Client: A tyrosine in the target's C-terminal loop lies against several residues of my nanobody. The target is an Imm8 family immunity protein from Wohlfahrtiimonas chitiniclastica.

Target sequence: NVFTDNINCDFLMRQNLLKINIMLIADLKSIHSPDILDLEEFSSNQEEIYFLLELGIGIKDKDGEEYFYLEICNAKYIQSIREPMILNKILLIQEYNFKKLEKYIQYKINSISGNSWQEIVEKITSFTEWEFDKYKEN

Starting nanobody: QVQLVESGGGLVQAGGSLRLSCAASGSTFSSLNMGWYRQAPGKQRDFLAVISSRGRTKYADSVKGRFTISRDNAKNTAYLQMNSLKVEDTAVYYCAALWYKPLNTDYWGQGTQVTVSS

Predicted structure:
């Protein structure tokens, strides 16, 4: 049946196009710091900069988020380290400028996509730490 | 540097309850994620529960419904309420602040013994 075959082919084409359009994009939903009460109002005259960020990250245009930690510091703080240390999951800044920092992080997160939340989390945790990753059963 | 000190361990009969405390010093307690672990002789250290700085919790399956983690920021203390204790719960119990600042440092308490008698 040519008519039925054409309808089925068009339906399958639409389904394939819909699958192509179901690429999930990571989105920054919230940003807090356990070290800084108000990130927008905070200012510092300190030469050494160090603080922790808590990033609420989810899927763009969907509700829900999980929380990831990122340590923020500057070169002066790094110079103060007296013992050998393997550094990872740290964002280097020159000065405290929250708008600039937030913009960079939002851009970085929005550049991450995947076919599932699990795939996105794997990319996010290459440079952050999921809040409970160290707290797990054997 | 963060220092963690557990207390509240002891001897208790099976079916009983204990509340463990973990006092933290050397940092702003309200910024810490606090966890509890235990270790029986000859066994690996097992995760039990964690409470985030903002109050989110996670529990090991083996203790869900029996153990409750909480925190009191005014007292710089985390708690583990243990109910319906079993002989198998006998262990040294540790509190921990893992993947903590600065630079992903792990902090552990000295441990407190909990012994559950039949």

Consultant: That is target Tyr135, numbering each chain sequentially, with no antibody scheme. The nanobody's CDR2 meets target Phe132, Glu54 and Glu131, while CDR3 reaches target Tyr50, Leu52 and Glu71. All structures and outcomes here are computed, and none is measured.

Client: What about Ser31→Gly/Gly35→Asn/Ser53→Asp/Arg54→Asn in the nanobody? Ser31 touches target Pro34, Gly35 and Ser53 make marginal contact, and Arg54 meets target His32 and Glu54.

Consultant: Computed binding goes down sharply, leaving no reliable pose. Losing the salt bridge to target Glu54 while adding an acid nearby may be responsible.

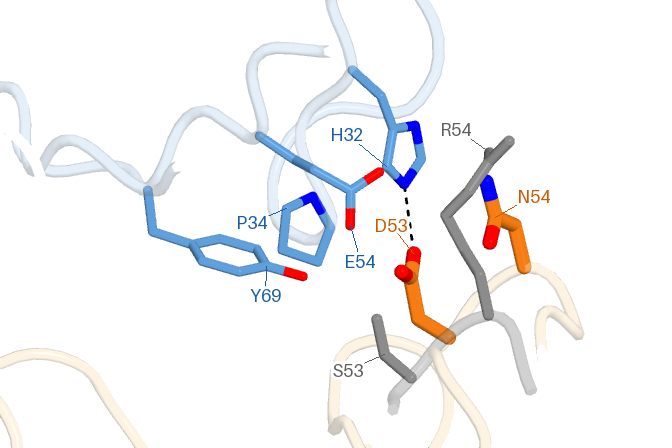
Arg54→Asn/Ser53→Asp, with old side chains gray, new ones orange, and target His32, Pro34, Glu54 and Tyr69 blue. Dashes in these pictures mark polar contacts in a single prediction; the text goes by what most predictions agree on, which may be fewer bonds.

Client: And Gly35→Thr/Arg56→Val/Lys58→Ile? Arg56 forms salt bridges with target Glu54 and Glu131, while Lys58 contacts target Phe132 and the Tyr135 backbone.

Consultant: The calculation strongly disfavors it and cannot place the nanobody with confidence. Valine and isoleucine cannot replace those polar interactions, which probably matters.

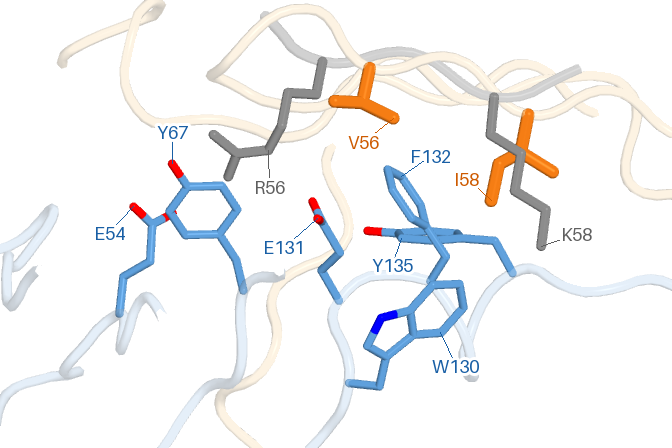
Arg56→Val/Lys58→Ile near target Glu54, Glu131, Phe132 and Tyr135.

Client: How does Gly35→Pro/Val50→Ile/Arg54→Pro fare? Gly35 grazes target Tyr135, Val50 rests against target Phe132 and Tyr135, and Arg54 pairs with target Glu54.

Consultant: Predicted binding is reduced. Ile50 keeps both aromatic contacts and Pro35 meets target Tyr135, but nanobody Tyr37 loses its hold on that loop. Pro54 touches target Glu54 without a salt bridge, a plausible cost.

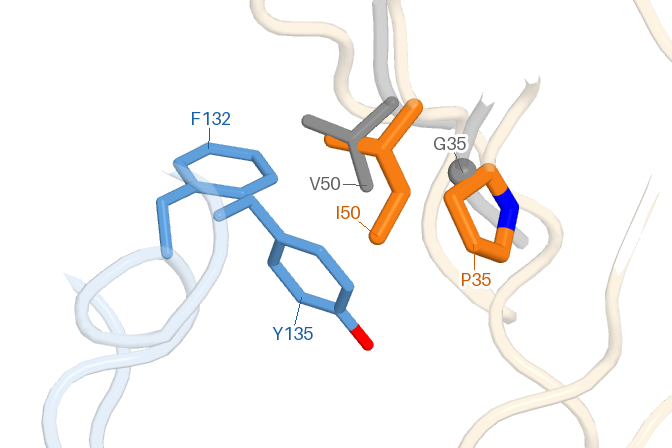
Val50→Ile/Gly35→Pro beside target Phe132 and Tyr135.

Client: What of Val50→Ala/Arg56→Tyr/Trp99→Gly/Asp106→Asn? Beyond those CDR2 contacts, Trp99 spans target Leu52, Tyr69, Glu71, Glu129 and Lys134, and Asp106 pairs with that lysine.

Consultant: Predicted binding is greatly reduced, with no dependable pose. Removing a broad aromatic surface along with salt bridges likely strips away too much.

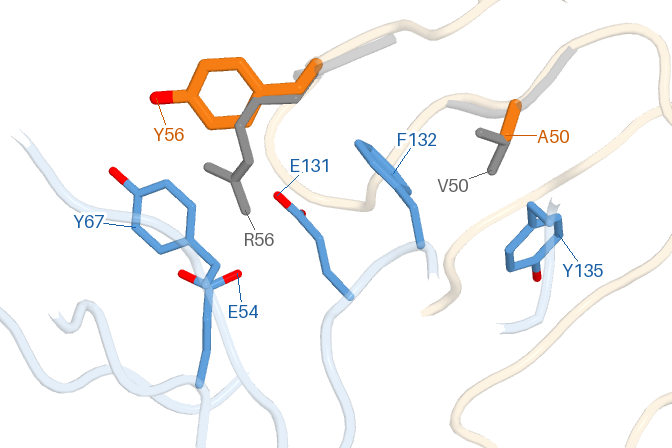
Arg56→Tyr/Val50→Ala laid onto the earlier pose, with target Glu54, Glu131, Phe132 and Tyr135.

Client: And Phe29→Leu/Ser31→Leu/Tyr100→Arg/Pro102→Leu? Phe29 and Tyr100 have no steady partner, Ser31 touches target Pro34, and Pro102 touches target Tyr50.

Consultant: Computed binding goes up, and this variant replaces the start as the current lead. Arg100 forms a salt bridge with target Asp35 and lies along Tyr50 and Leu52. Leu102 reaches target Tyr50, Cys73, Tyr77 and Ile90, its backbone hydrogen-bonding to Glu71. Leu31 still touches target Pro34, and Leu29 has no partner. Charge pairing and fuller hydrophobic packing in CDR3 probably help, though no substitution is isolated.

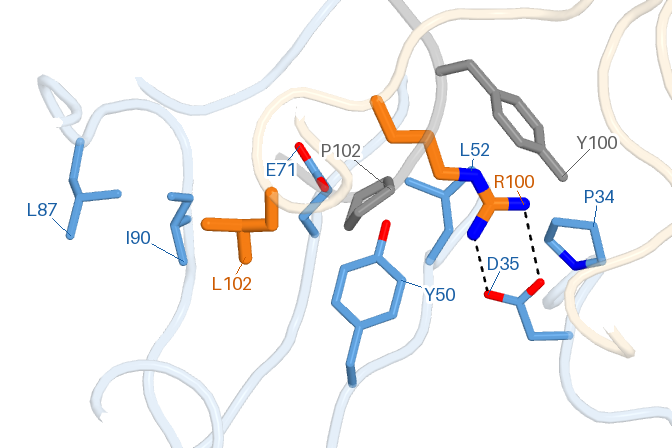
Pro102→Leu/Tyr100→Arg among target Asp35, Tyr50, Leu52, Glu71 and Ile90.

Client: From there, what about Leu31→Ser/Asn33→Leu/Lys101→Arg/Asn104→Arg? In that order, the old residues contact target Pro34, Tyr69, Glu71 with Asn88, and Met85.

Consultant: It is heavily disfavored by the calculation. The bulky arginines may fit poorly around target Glu71 and Met85, but without a credible pose the cause stays open.

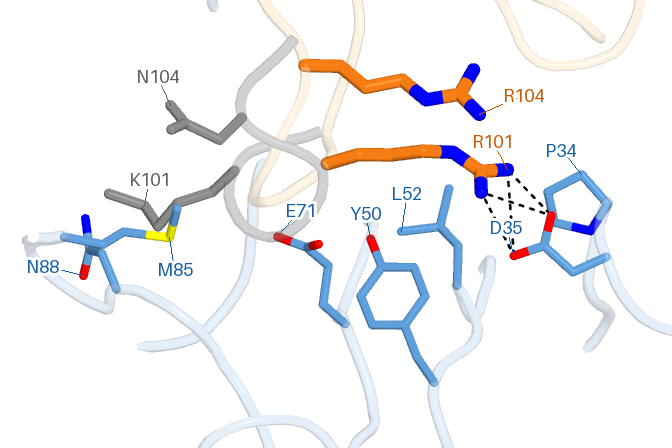
Lys101→Arg/Asn104→Arg near target Glu71, Met85 and Asn88.

Client: How about Ser52→Gln/Arg54→Tyr/Thr57→Leu/Lys58→Val? Ser52 and Thr57 only brush the target, Arg54 pairs with its Glu54, and Lys58 bonds to its Tyr135 backbone.

Consultant: Computed binding goes down steeply, and no trustworthy complex emerges. Removing positive charge beside an acidic patch is a likely contributor.

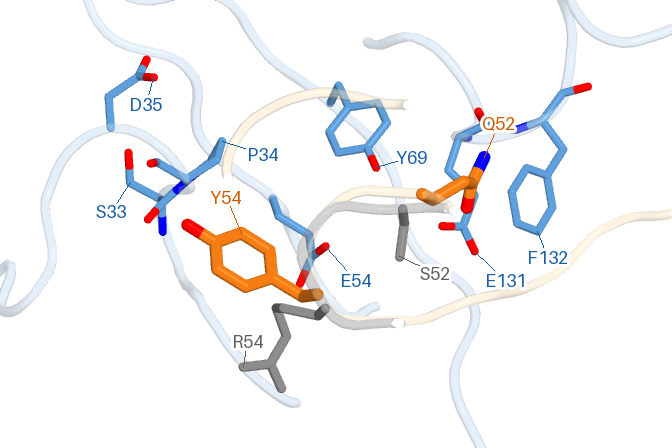
Arg54→Tyr/Ser52→Gln laid onto the earlier pose, with target Glu54, Tyr69, Glu131 and Phe132.

Client: And Asn33→Tyr/Ser53→Arg/Arg56→Tyr/Leu98→Arg? Asn33 bonds to target Tyr69, Ser53 skims target Pro34, Arg56 bridges the target's glutamates, and Leu98 touches target Tyr135.

Consultant: Predicted binding is much reduced, and the pose is uncertain. Arginine at 53 apparently cannot make up for losing Arg56 here, and the larger side chains may also crowd the interface.

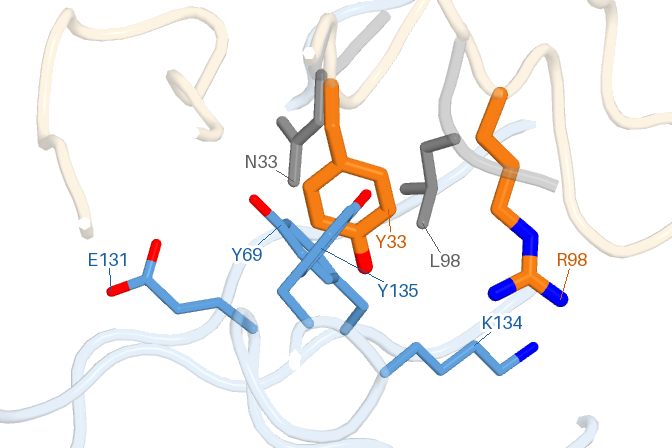
Asn33→Tyr/Leu98→Arg laid onto the earlier pose, with target Tyr69, Glu131, Lys134 and Tyr135.

Client: What happens with Arg100→Trp/Lys101→Ser/Leu102→Arg/Asn104→Tyr? These currently engage target Asp35, Glu71, the Tyr77 and Ile90 patch, and Met85, respectively.

Consultant: The calculation disfavors it by a wide margin. The pose shifts: Trp100 moves to target Tyr69 and Tyr135, Ser101 bonds to target Tyr50 and Glu71, Arg102 to target Asn88, and Tyr104 to target Tyr77. These contacts seemingly cannot repay the lost salt bridge and leucine packing.

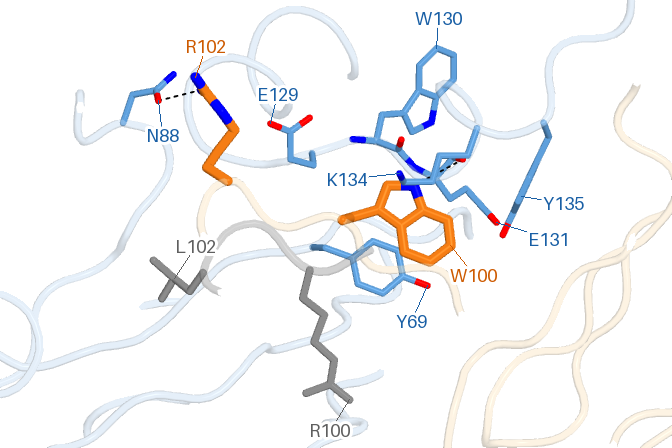
Leu102→Arg/Arg100→Trp with the old binder laid onto the new pose, near target Tyr69, Asn88, Trp130 and Tyr135.

Client: And Ser52→Phe/Arg56→Thr/Arg100→His? Ser52 grazes target Tyr69 and Glu131, while the arginines pair with target Glu54, Glu131 and Asp35.

Consultant: Computed binding goes far down, with no convincing pose. Threonine and a mostly neutral histidine would likely leave those acids without their partners.

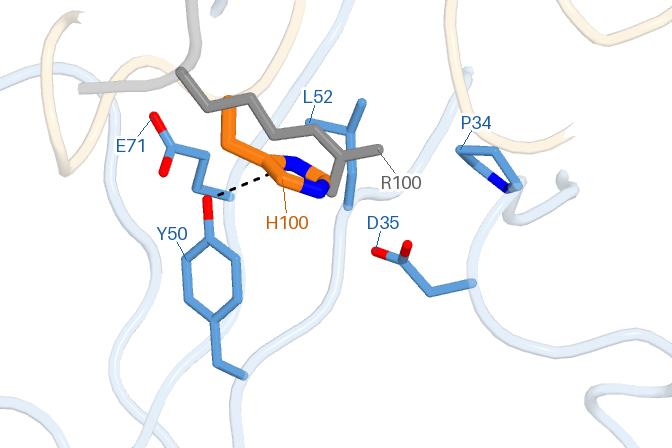
Arg100→His near target Asp35, Tyr50 and Leu52.

Client: What about Leu31→Ala/Asn33→Leu/Lys101→Leu? Leu31 touches target Pro34, Asn33 bonds to target Tyr69, and Lys101 bonds to target Asn88 and, through its backbone, Glu71.

Consultant: Predicted binding is improved, making this the current lead. Ala31 has no steady contact, but Leu33 settles against target Phe132 and Tyr135. Leu101 keeps the backbone bond and meets target Leu52 and Glu129, while nanobody Leu32 gains target Leu52 and Tyr69. Covering nonpolar surface plausibly outweighs the lost hydrogen bonds. Asn33→Leu also appears in a heavily disfavored variant, so its companions there may be the problem.

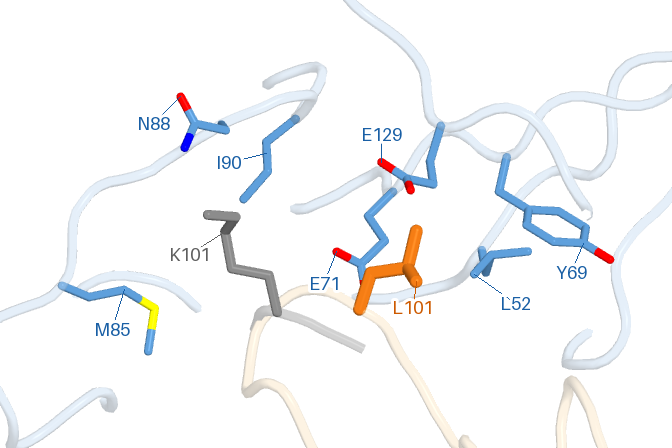
Lys101→Leu among target Leu52, Tyr69, Glu71 and Glu129.

Client: On that lead, how is Ser30→Arg/Ser53→Leu/Thr105→Gly? Ser53 skims target Pro34, and the others have no steady contact.

Consultant: It is strongly disfavored by the calculation. Arg30 and Leu53 both engage target Pro34, and Gly105 stays free. However, Arg56 loses its salt bridge to target Glu54, Arg54 leaves target His32, and Lys58 loses its bond to target Tyr135. The new contacts may displace CDR2.

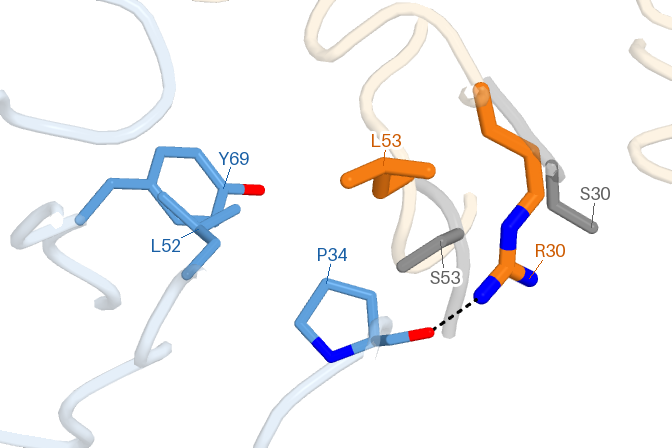
Ser53→Leu/Ser30→Arg near target Pro34, Leu52 and Tyr69.

Client: And Thr28→Arg/Ser30→Arg/Ser53→Leu? Thr28 also lacks a steady partner.

Consultant: Predicted binding is again greatly reduced. Arg28 finds no partner, Arg30 and Leu53 meet target Pro34, and the same contacts with target Glu54 and His32 disappear. That points to the shared pair of substitutions, without separating them.

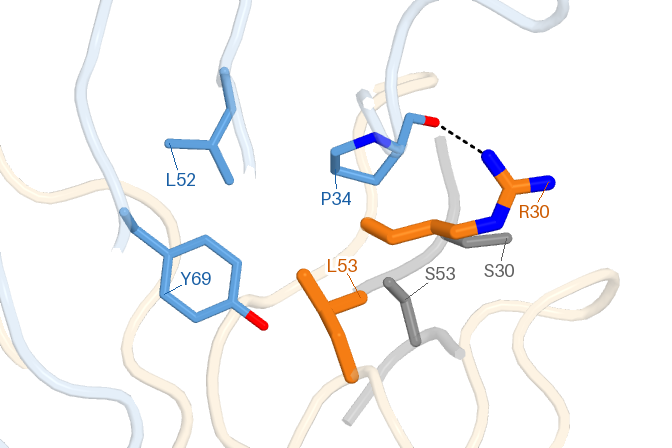
Ser53→Leu/Ser30→Arg in this variant, with target Pro34, Leu52 and Tyr69.

Client: What of Leu33→Val/Arg56→Gly/Leu98→Ala? Leu33 covers target Phe132 and Tyr135, Arg56 pairs with target Glu54 and Glu131, and Leu98 now only brushes target Tyr135.

Consultant: Computed binding goes down heavily, leaving the pose unresolved. All three side chains shrink, probably sacrificing both packing and charge pairing.

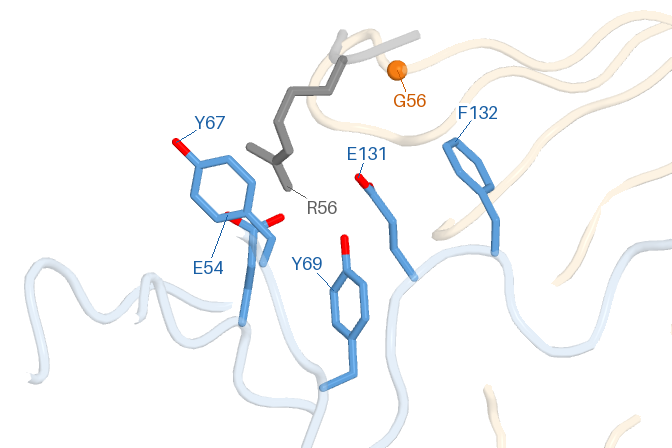
Arg56→Gly near target Glu54, Tyr67, Glu131 and Phe132.

Client: How about Leu32→Ile/Leu98→Glu/Arg100→Gly/Asp106→Glu? Leu32 touches target Leu52 and Tyr69, Arg100 pairs with target Asp35, and Leu98 and Asp106 graze target Tyr135 and Lys134, respectively.

Consultant: Predicted binding is reduced. Ile32 keeps the same partners, Glu98 gains a salt bridge to target Lys134, and Glu106 has no steady contact. Gly100 gives up the arginine's salt bridge and packing, which likely outweighs that gain.

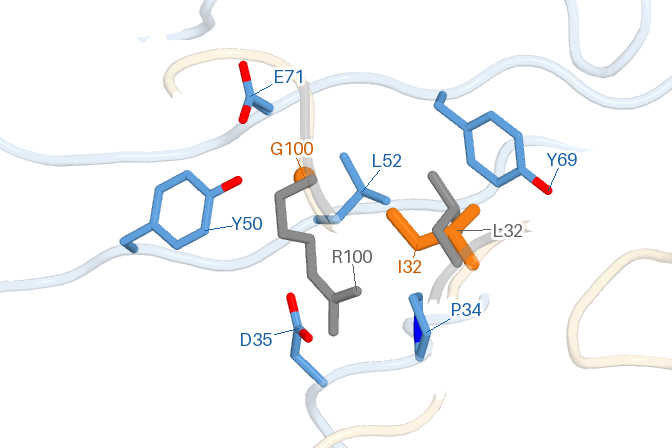
Arg100→Gly/Leu32→Ile near target Asp35, Tyr50, Leu52 and Tyr69.

Client: Which design comes out best overall?

Consultant: The current lead, carrying Phe29→Leu/Ser31→Ala/Asn33→Leu/Tyr100→Arg/Lys101→Leu/Pro102→Leu. Its predicted binding is greatly improved over the start, and its interface is modelled with confidence.

Final nanobody: QVQLVESGGGLVQAGGSLRLSCAASGSTLSALLMGWYRQAPGKQRDFLAVISSRGRTKYADSVKGRFTISRDNAKNTAYLQMNSLKVEDTAVYYCAALWRLLLNTDYWGQGTQVTVSS

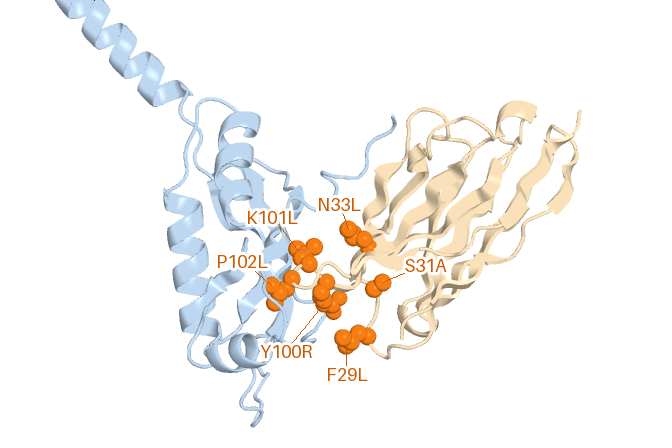
The whole final complex, with the target pale blue, the binder pale orange, and side chains that differ from the start as orange spheres.

Client: So what does this target want from a binder?

Consultant: The predictions favor positive side chains facing its acids: nanobody Arg54 and Arg56 at target Glu54, Arg56 also at target Glu131, and Arg100 at target Asp35. They favor nonpolar cover for target Phe132 and Tyr135, supplied by nanobody Leu33, Phe47 and Val50, with Lys58 bonding to that loop's backbone. In CDR3 they favor leucines at 101 and 102, which cover target Leu52, Tyr50, Tyr77 and Ile90 while their backbones bond to target Glu71.

They disfavor variants that remove those arginines or Lys58, put arginine at 101 or 102, or combine Arg30 with Leu53 against target Pro34. Because every variant changes several residues, each single-position preference remains an inference.